Q: What surface of the target does the binder cover?

A: The target is an acyl carrier protein from an unclassified Pseudomonas. The binder, a nanobody, covers a helical face of hydrophobic and acidic side chains, plus neighboring loops.

Q: These are the sequences, numbered sequentially rather than by an antibody scheme.

Target: MDILSVELEIDRQVICVLAATLFVGRRQVEVESRLVEDLYMDSISMVEVVMALNEMFGIELSESGVEEWKTVKDICILVREMSLMR

Starting binder: QVQLVESGGGLVQAGGSLRLSCAASGRIDSNSLFGWFRQAPGKEREIVGAIRWRSGTTYYADSVRGRVTISRDYAQNTVYLQMNSLKPEDTAVYYCAARNRSISPSSGVTLREVYWGQGTQVTVSS

The two are predicted to dock like this:
């Protein structure tokens, strides 16, 4: 499996977690979607997303990385980094 | 509908311990997440930690990791925040929040609801 295929699968799984956790339609969750403005993320749902991603990928997302999140793409990048560097 | 009532706050000396309680009234869905937040004077509200109601999986902010423990008691519909080795910078109003799911009795649709308690003051003197 090449690196691009692995990254696309990570992105797909991140999108699934976001849709399930935020109670939004899968169509509404795109790589360019803004977490607050488009997906209505708040502080408790952000915590739930972090917990779900940590469980799904077997990682521990850093608070500094999470603080910088604005879009779904930002989450995907961080999860790829944490998952592929293990 | 869920109501959350915090208790257990008070004045404590640095190095001391307190246990806060968050009593929930109403039905708690097994997938619910309970969170503890705090807000110090002049600061933004910040996460302290969280617990999944059914699994007991916990999350803790870096600022409190190793000093706090979140637990729950099914019989009492209560979530606890045990705080040890308290510091003056832990002084804040502590809030309980819950993200609960319910089914509308009129429509049968799953609803996602967020509830906040009134807060309880914790003061840590030096």
């Amino acid at each position: 499996m090449d690196i691009l295929s692995v990254e696309l699968e990570i992105d797909r799984q991140v999108i699934c977690v976001l849709a399930a956790t935020l109670f939004v339609g899968r169509r509404q969750v795109e790589v360019e979607s803004r977490l607050v403005e488009d997906l209505y993320m708040d502080s408790i749902s952000m915590v739930e997303v972090v917990m779900a991603l940590n469980e799904m990928f077997g990682i521990e997302l850093s608070e500094s990385g999470v603080e910088e999140w604005k879009t779904v793409k930002d989450i995907c990048i961080l999860v790829r980094e944490m998952s592929l560097m293990r | 509908q869920v109501q959350l009532v915090e208790s257990g706050g008070g004045l404590v000396q640095a190095g001391g311990s307190l246990r806060l309680s968050c009593a929930a009234s109403g039905r708690i869905d097994s997938n619910s997440l309970f969170g503890w937040f705090r807000q110090a004077p002049g600061k933004e509200r910040e996460i302290v930690g969280a617990i999944r109601w059914r699994s007991g999986t916990t999350y803790y902010a870096d600022s409190v990791r190793g000093r706090v423990t979140i637990s729950r008691d099914y019989a009492q519909n209560t979530v606890y925040l045990q705080m040890n080795s308290l510091k003056p910078e832990d002084t804040a109003v502590y809030y309980c929040a819950a993200r609960n799911r319910s089914i509308s009795p009129s429509s049968g649709v799953t609803l996602r609801e967020v509830y906040w308690g009134q807060g309880t003051q914790v003061t840590v003197s030096s």

Is any of this measured?

A: No, the structures and binding changes are all computational predictions. Each design is compared with its parent, the best design so far.

Q: The binder's R99, in CDR3, touches target I44, salt-bridges to E48 and hydrogen-bonds to the T21 backbone. Can I order R99Y without worrying about losing binding?

A: No, binding is predicted to drop. Tyrosine lies against target F23, I44 and E48, but that apparently does not repay the lost polar bonds.

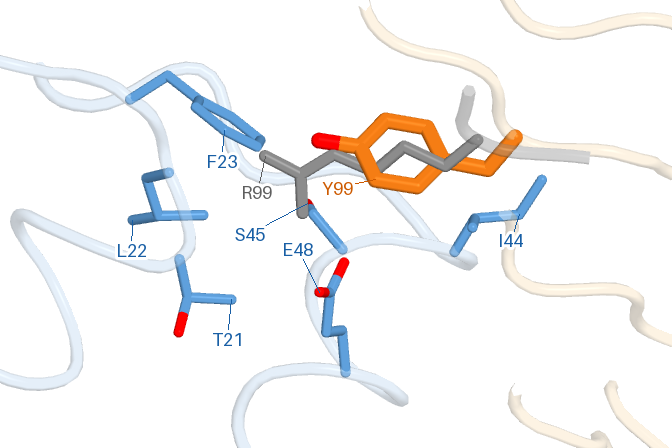
R99Y near target T21, F23, I44 and E48, with the old side chain gray, the new one orange and target residues blue. The close-ups each come from a single predicted structure, whose polar contacts are dashed; the text counts only contacts that most of the models share.

Q: Binder L33, in CDR1, rests on target E48 and M51, while R112, in CDR3, contacts target L22 and F23. Would you expect L33R with R112I to loosen the hold?

A: Yes, the predicted hold loosens greatly. No reliable binding arrangement emerges, so neither replacement can be singled out.

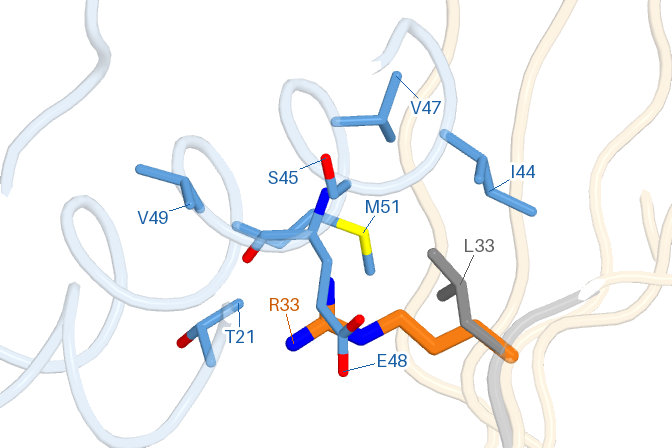
L33R, laid onto the parent's pose, near target I44, V47, E48 and M51.

Q: How does L33Y alone look, at that same spot over target E48 and M51?

A: Poor; predicted binding deteriorates. The binder's placement is again uncertain. A large ring may not fit here, though there are no dependable contacts to confirm it.

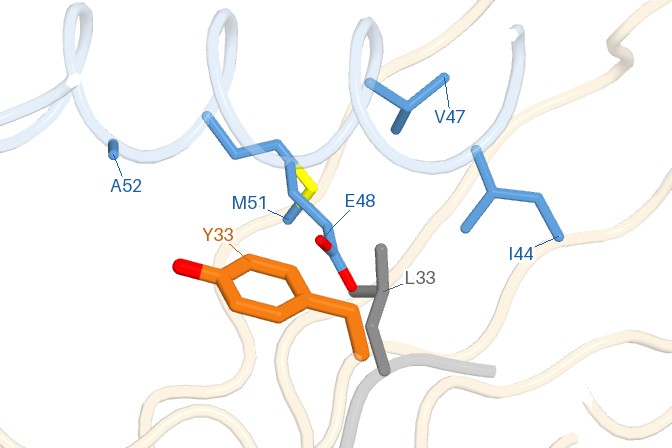
L33Y near target V47, E48 and M51.

Q: Binder T57, in CDR2, grazes target M51 and E55, and V114, in CDR3, sits against target I44. Imagine a version differing only by T57S and V114T. How would its affinity compare?

A: Predicted affinity is higher, and this becomes the parent. Both new residues keep the old contacts, while binder L33 reaches target V47 and binder R99 hydrogen-bonds to target S45. Threonine may suit the polar surroundings of I44, but the two replacements share the credit.

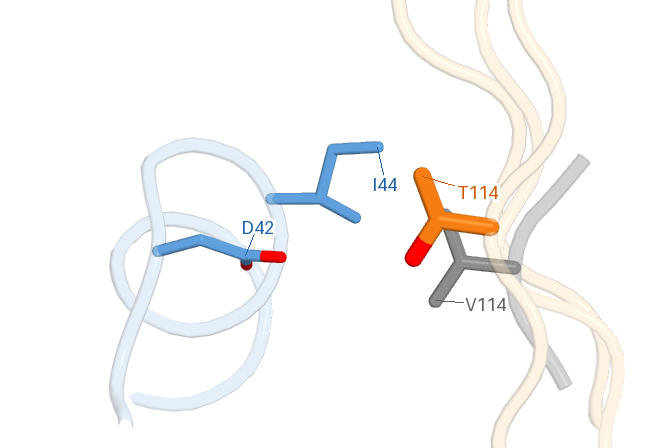
V114T near target D42 and I44.

Q: Binder L33 now touches target V47, E48 and M51, and T58, in CDR2, only brushes M51. Is binding better after L33P with T58V?

A: No, it is predicted to be worse. Proline loses target M51, valine adds little, and binder R99 loses its bond to target S45. Proline may also distort CDR1, though its effect is not isolated.

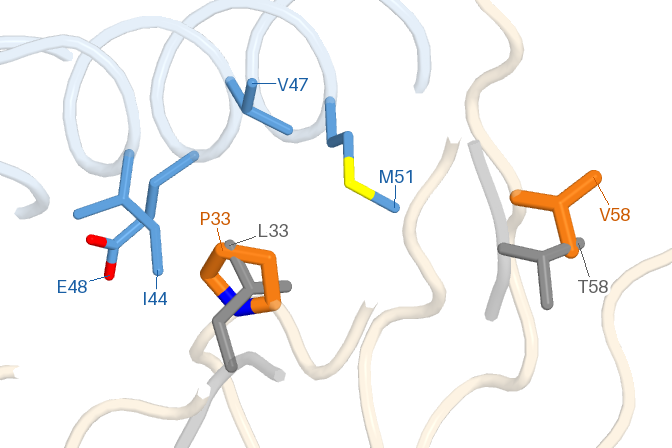
L33P and T58V near target V47, E48 and M51.

Q: Does L33N with A98E improve recognition? L33 has those same contacts, and binder A98, in CDR3, hardly reaches target I44.

A: No, predicted recognition worsens sharply. Asparagine hydrogen-bonds to target E48, but glutamate finds no stable partner, and binder R99 and R112 lose their bonds to target S45. An unpaired negative charge near this acidic face could be the cost.

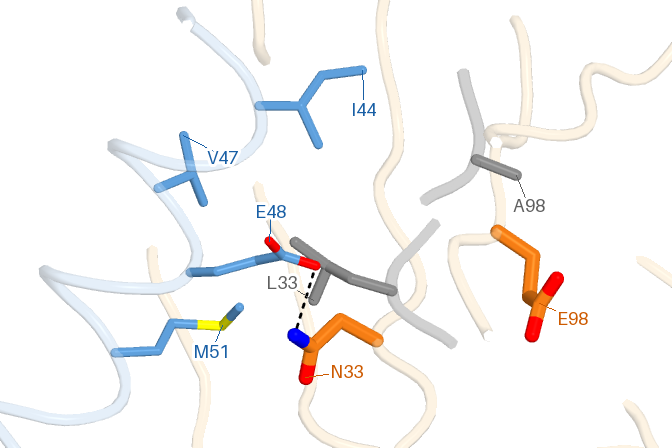
L33N and A98E near target I44, V47, E48 and M51.

Q: Binder P105, in CDR3, has no consistent contact with the target. Can I safely order P105L?

A: No, predicted binding drops. Leucine makes no lasting contact either, yet binder R99 and R112 let go of target S45, and R112 leaves L22. Proline may help shape the loop that positions them.

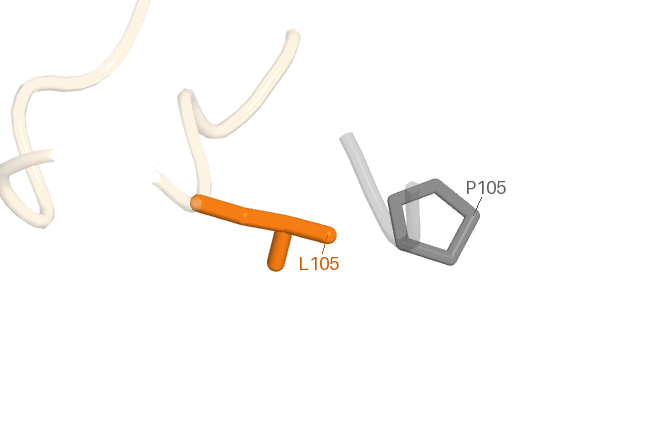
P105L, with the old binder laid onto the new pose and no target residue close enough to draw.

Q: Binder L33 covers target V47, E48 and M51, and R101, in CDR3, leans on target F23. Would you expect L33D with R101N to loosen the hold?

A: No, the predicted hold is about unchanged, and the parent stays. Aspartate sits near the like charge of target E48, and asparagine mostly withdraws from F23. New contacts from binder A50 to target M51 and binder S55 to target E55 might compensate, but they also appear in the much poorer L33N design.

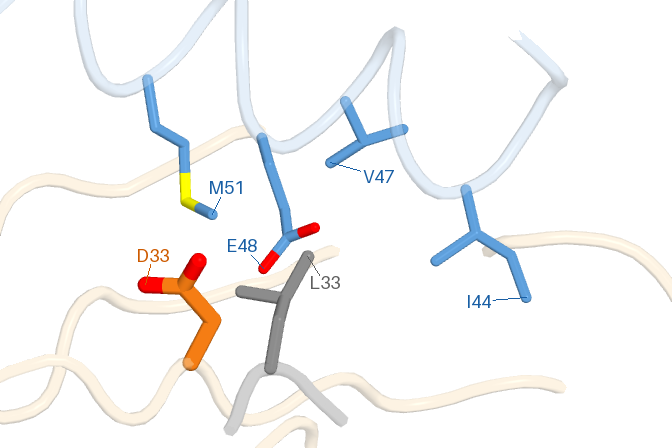
L33D near target V47, E48 and M51.

Q: In the parent, R99 salt-bridges to target D42 and E48, bonds to S45 and touches I44. Binder T110, in CDR3, meets target F23. How do R99T and T110I look together?

A: Unremarkable, with predicted binding about level, so neither is kept. Threonine retains only target I44, and isoleucine stays on F23. Better hydrophobic packing there may offset the lost salt bridges, which are evidently not indispensable.

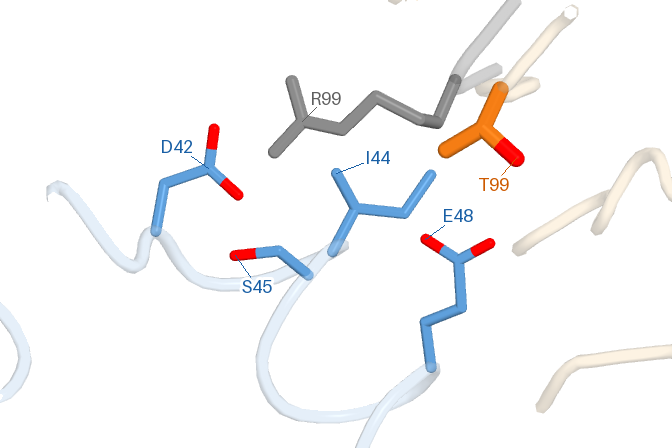
R99T near target D42, I44, S45 and E48.

Q: Binder Y59, in CDR2, lies across target V50 and M51. How would affinity compare with only Y59Q?

A: Predicted affinity is far lower. Glutamine keeps target M51 and hydrogen-bonds to N54, but leaves V50, while binder D62 stops packing against target E63. The new bond seems a poor substitute for a ring covering a hydrophobic patch.

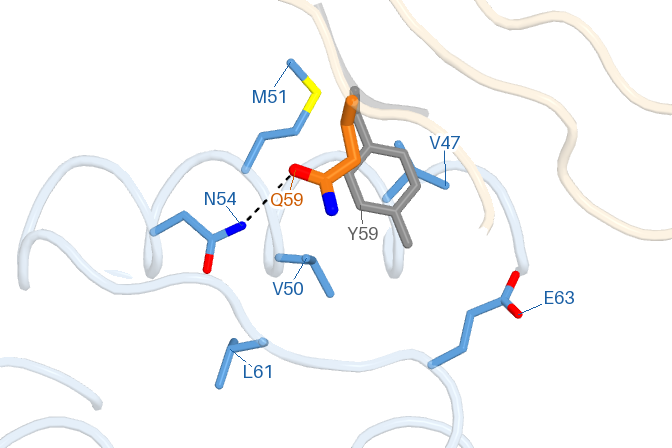
Y59Q near target V50, M51, N54 and E63.

Q: Binder R52, in CDR2, touches target M51 and salt-bridges to E55, and binder T114 touches target I44. Is binding better after R52F with T114L?

A: No, the prediction is worse. Phenylalanine contacts target M51, A52 and E55, and leucine stays on I44. Losing the salt bridge is a plausible cause, even with binder S57 now bonding to target E55, but leucine could contribute too.

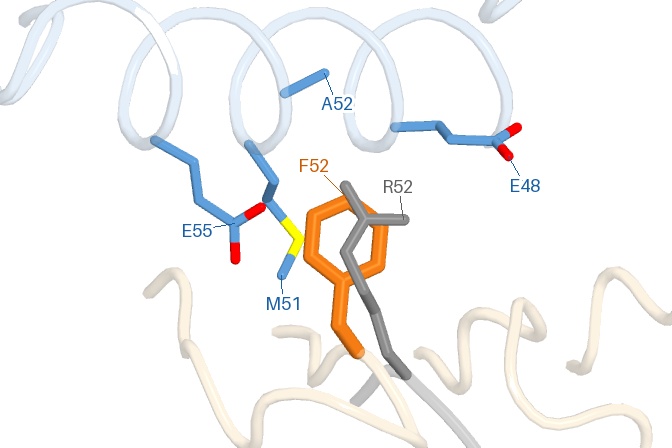
R52F near target M51, A52 and E55.

Q: Does Y59I, replacing the ring over target V50 and M51, improve recognition?

A: No, predicted recognition worsens, though less than with glutamine. Isoleucine keeps both contacts, but binder D62 loses its packing on target E63, and binder E46 comes near that like charge. Hydrophobicity appears to help here, and tyrosine's broad shape to help further.

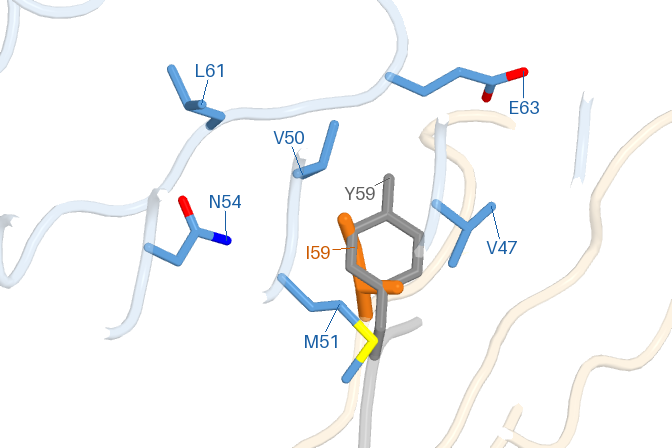
Y59I near target V50, M51 and E63.

Q: Can I order L33T without losing binding, given that leucine touches target V47, E48 and M51?

A: Yes, binding is predicted to improve, and this becomes the parent. Threonine touches target I44 and hydrogen-bonds to E48, while binder R99 shifts from target D42 and S45 bonds to the T21 and L22 backbone. A compact side chain offering both a methyl and a hydroxyl seems to fit. Asparagine also bonded to E48, so that bond alone guarantees nothing.

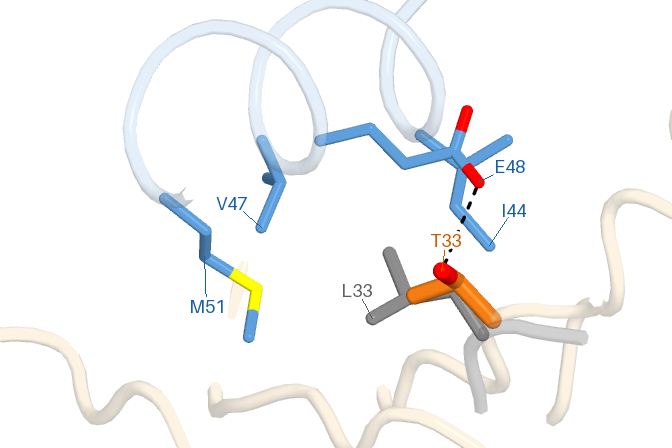
L33T near target I44, V47, E48 and M51.

Q: Binder T33 now meets target I44 and E48, and R99 spans target T21, L22, I44, S45 and E48. Would T33L with R99Q loosen the hold?

A: Yes, it loosens in the prediction. Leucine regains its earlier contacts but cannot hydrogen-bond to target E48, and glutamine keeps only I44 and S45. Undoing the threonine gain could explain this by itself, so glutamine's share is unclear.

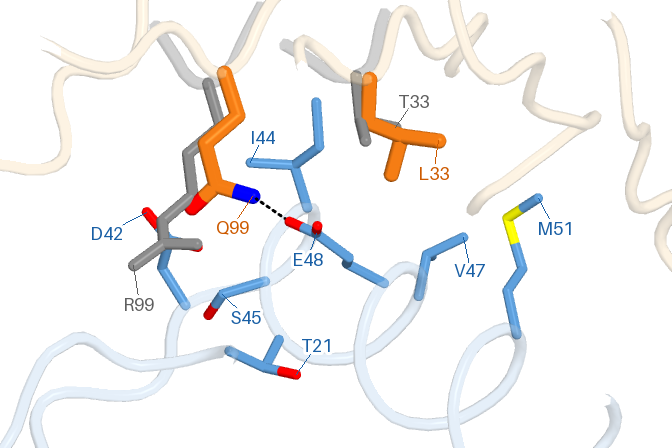
R99Q and T33L near target T21, I44, S45, E48 and M51.

Q: Binder F34 and G35, in CDR1, each just skim target I44. How does F34L with G35R look?

A: Very poor; predicted binding deteriorates greatly, with no dependable docking. Arginine may crowd a space that suits glycine, or losing phenylalanine may unsettle the nanobody's core.

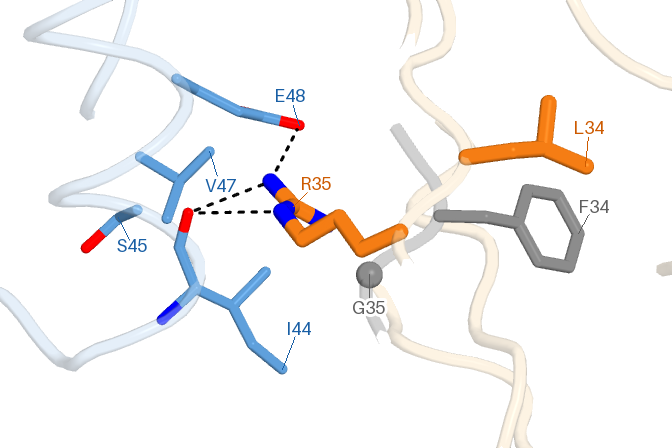
G35R and F34L near target I44, S45, V47 and E48.

Q: Binder R99 bonds to the target's T21 and L22 backbone and to E48, while S107, in CDR3, has no regular target contact. How would affinity compare with R99K and S107P?

A: Predicted affinity is higher, and both are kept. Lysine gives up those bonds but salt-bridges to target D42 and lies along I44 and E48. Proline stays clear of the target and may stiffen the loop. Either could supply the gain.

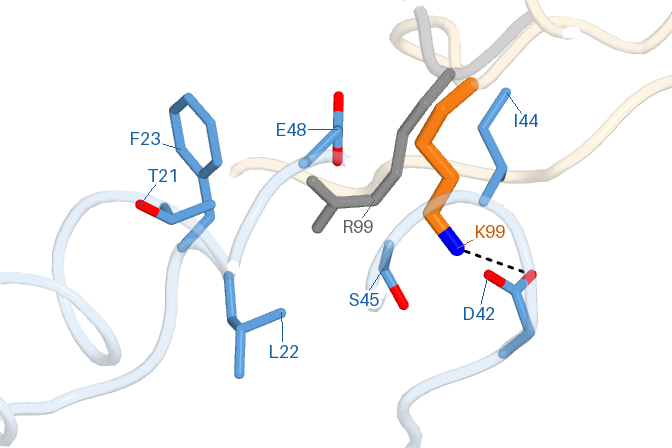
R99K near target T21, L22, D42, I44 and E48.

Q: Which design is best overall?

A: That last one, carrying L33T, T57S, R99K, S107P and V114T. Its modelled interface is confident, and its predicted binding is far better than the start's.

Final binder: QVQLVESGGGLVQAGGSLRLSCAASGRIDSNSTFGWFRQAPGKEREIVGAIRWRSGSTYYADSVRGRVTISRDYAQNTVYLQMNSLKPEDTAVYYCAAKNRSISPSPGVTLRETYWGQGTQVTVSS

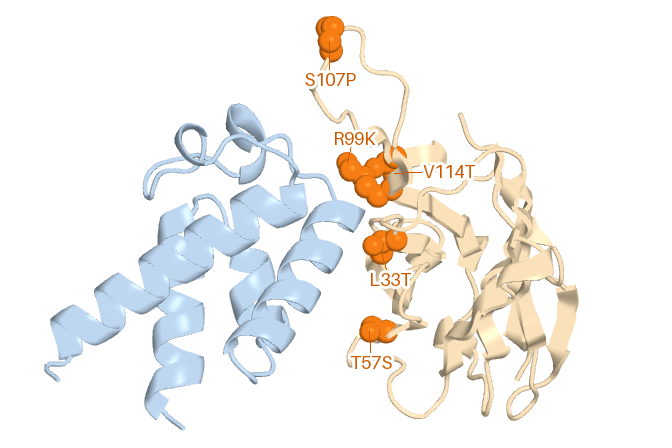
The final complex, with the target pale blue, the binder pale orange and side chains that differ from the start as orange spheres.

Q: What does this target want from a binder?

A: The predictions favor a covered hydrophobic center with polar partners around it. Binder Y59 covers target V47, V50 and M51, with framework F37 on target I44 and I47 on target V47. Binder T110 and R112 meet target F23. Threonines at binder 33 and 114 touch target I44 while hydrogen-bonding to E48 and D42, respectively.

Positive side chains complement the acidic rim: binder R52 pairs with target E55, R65 with E60, K99 with D42 and R112 with E48, though not every pair is shown to be necessary.

The predictions argue against tyrosine at binder 33 or 99, and against giving up Y59 or P105. Arginine at 33 or 35, glutamate at 98 and phenylalanine at 52 also look risky, although each appears only alongside another replacement.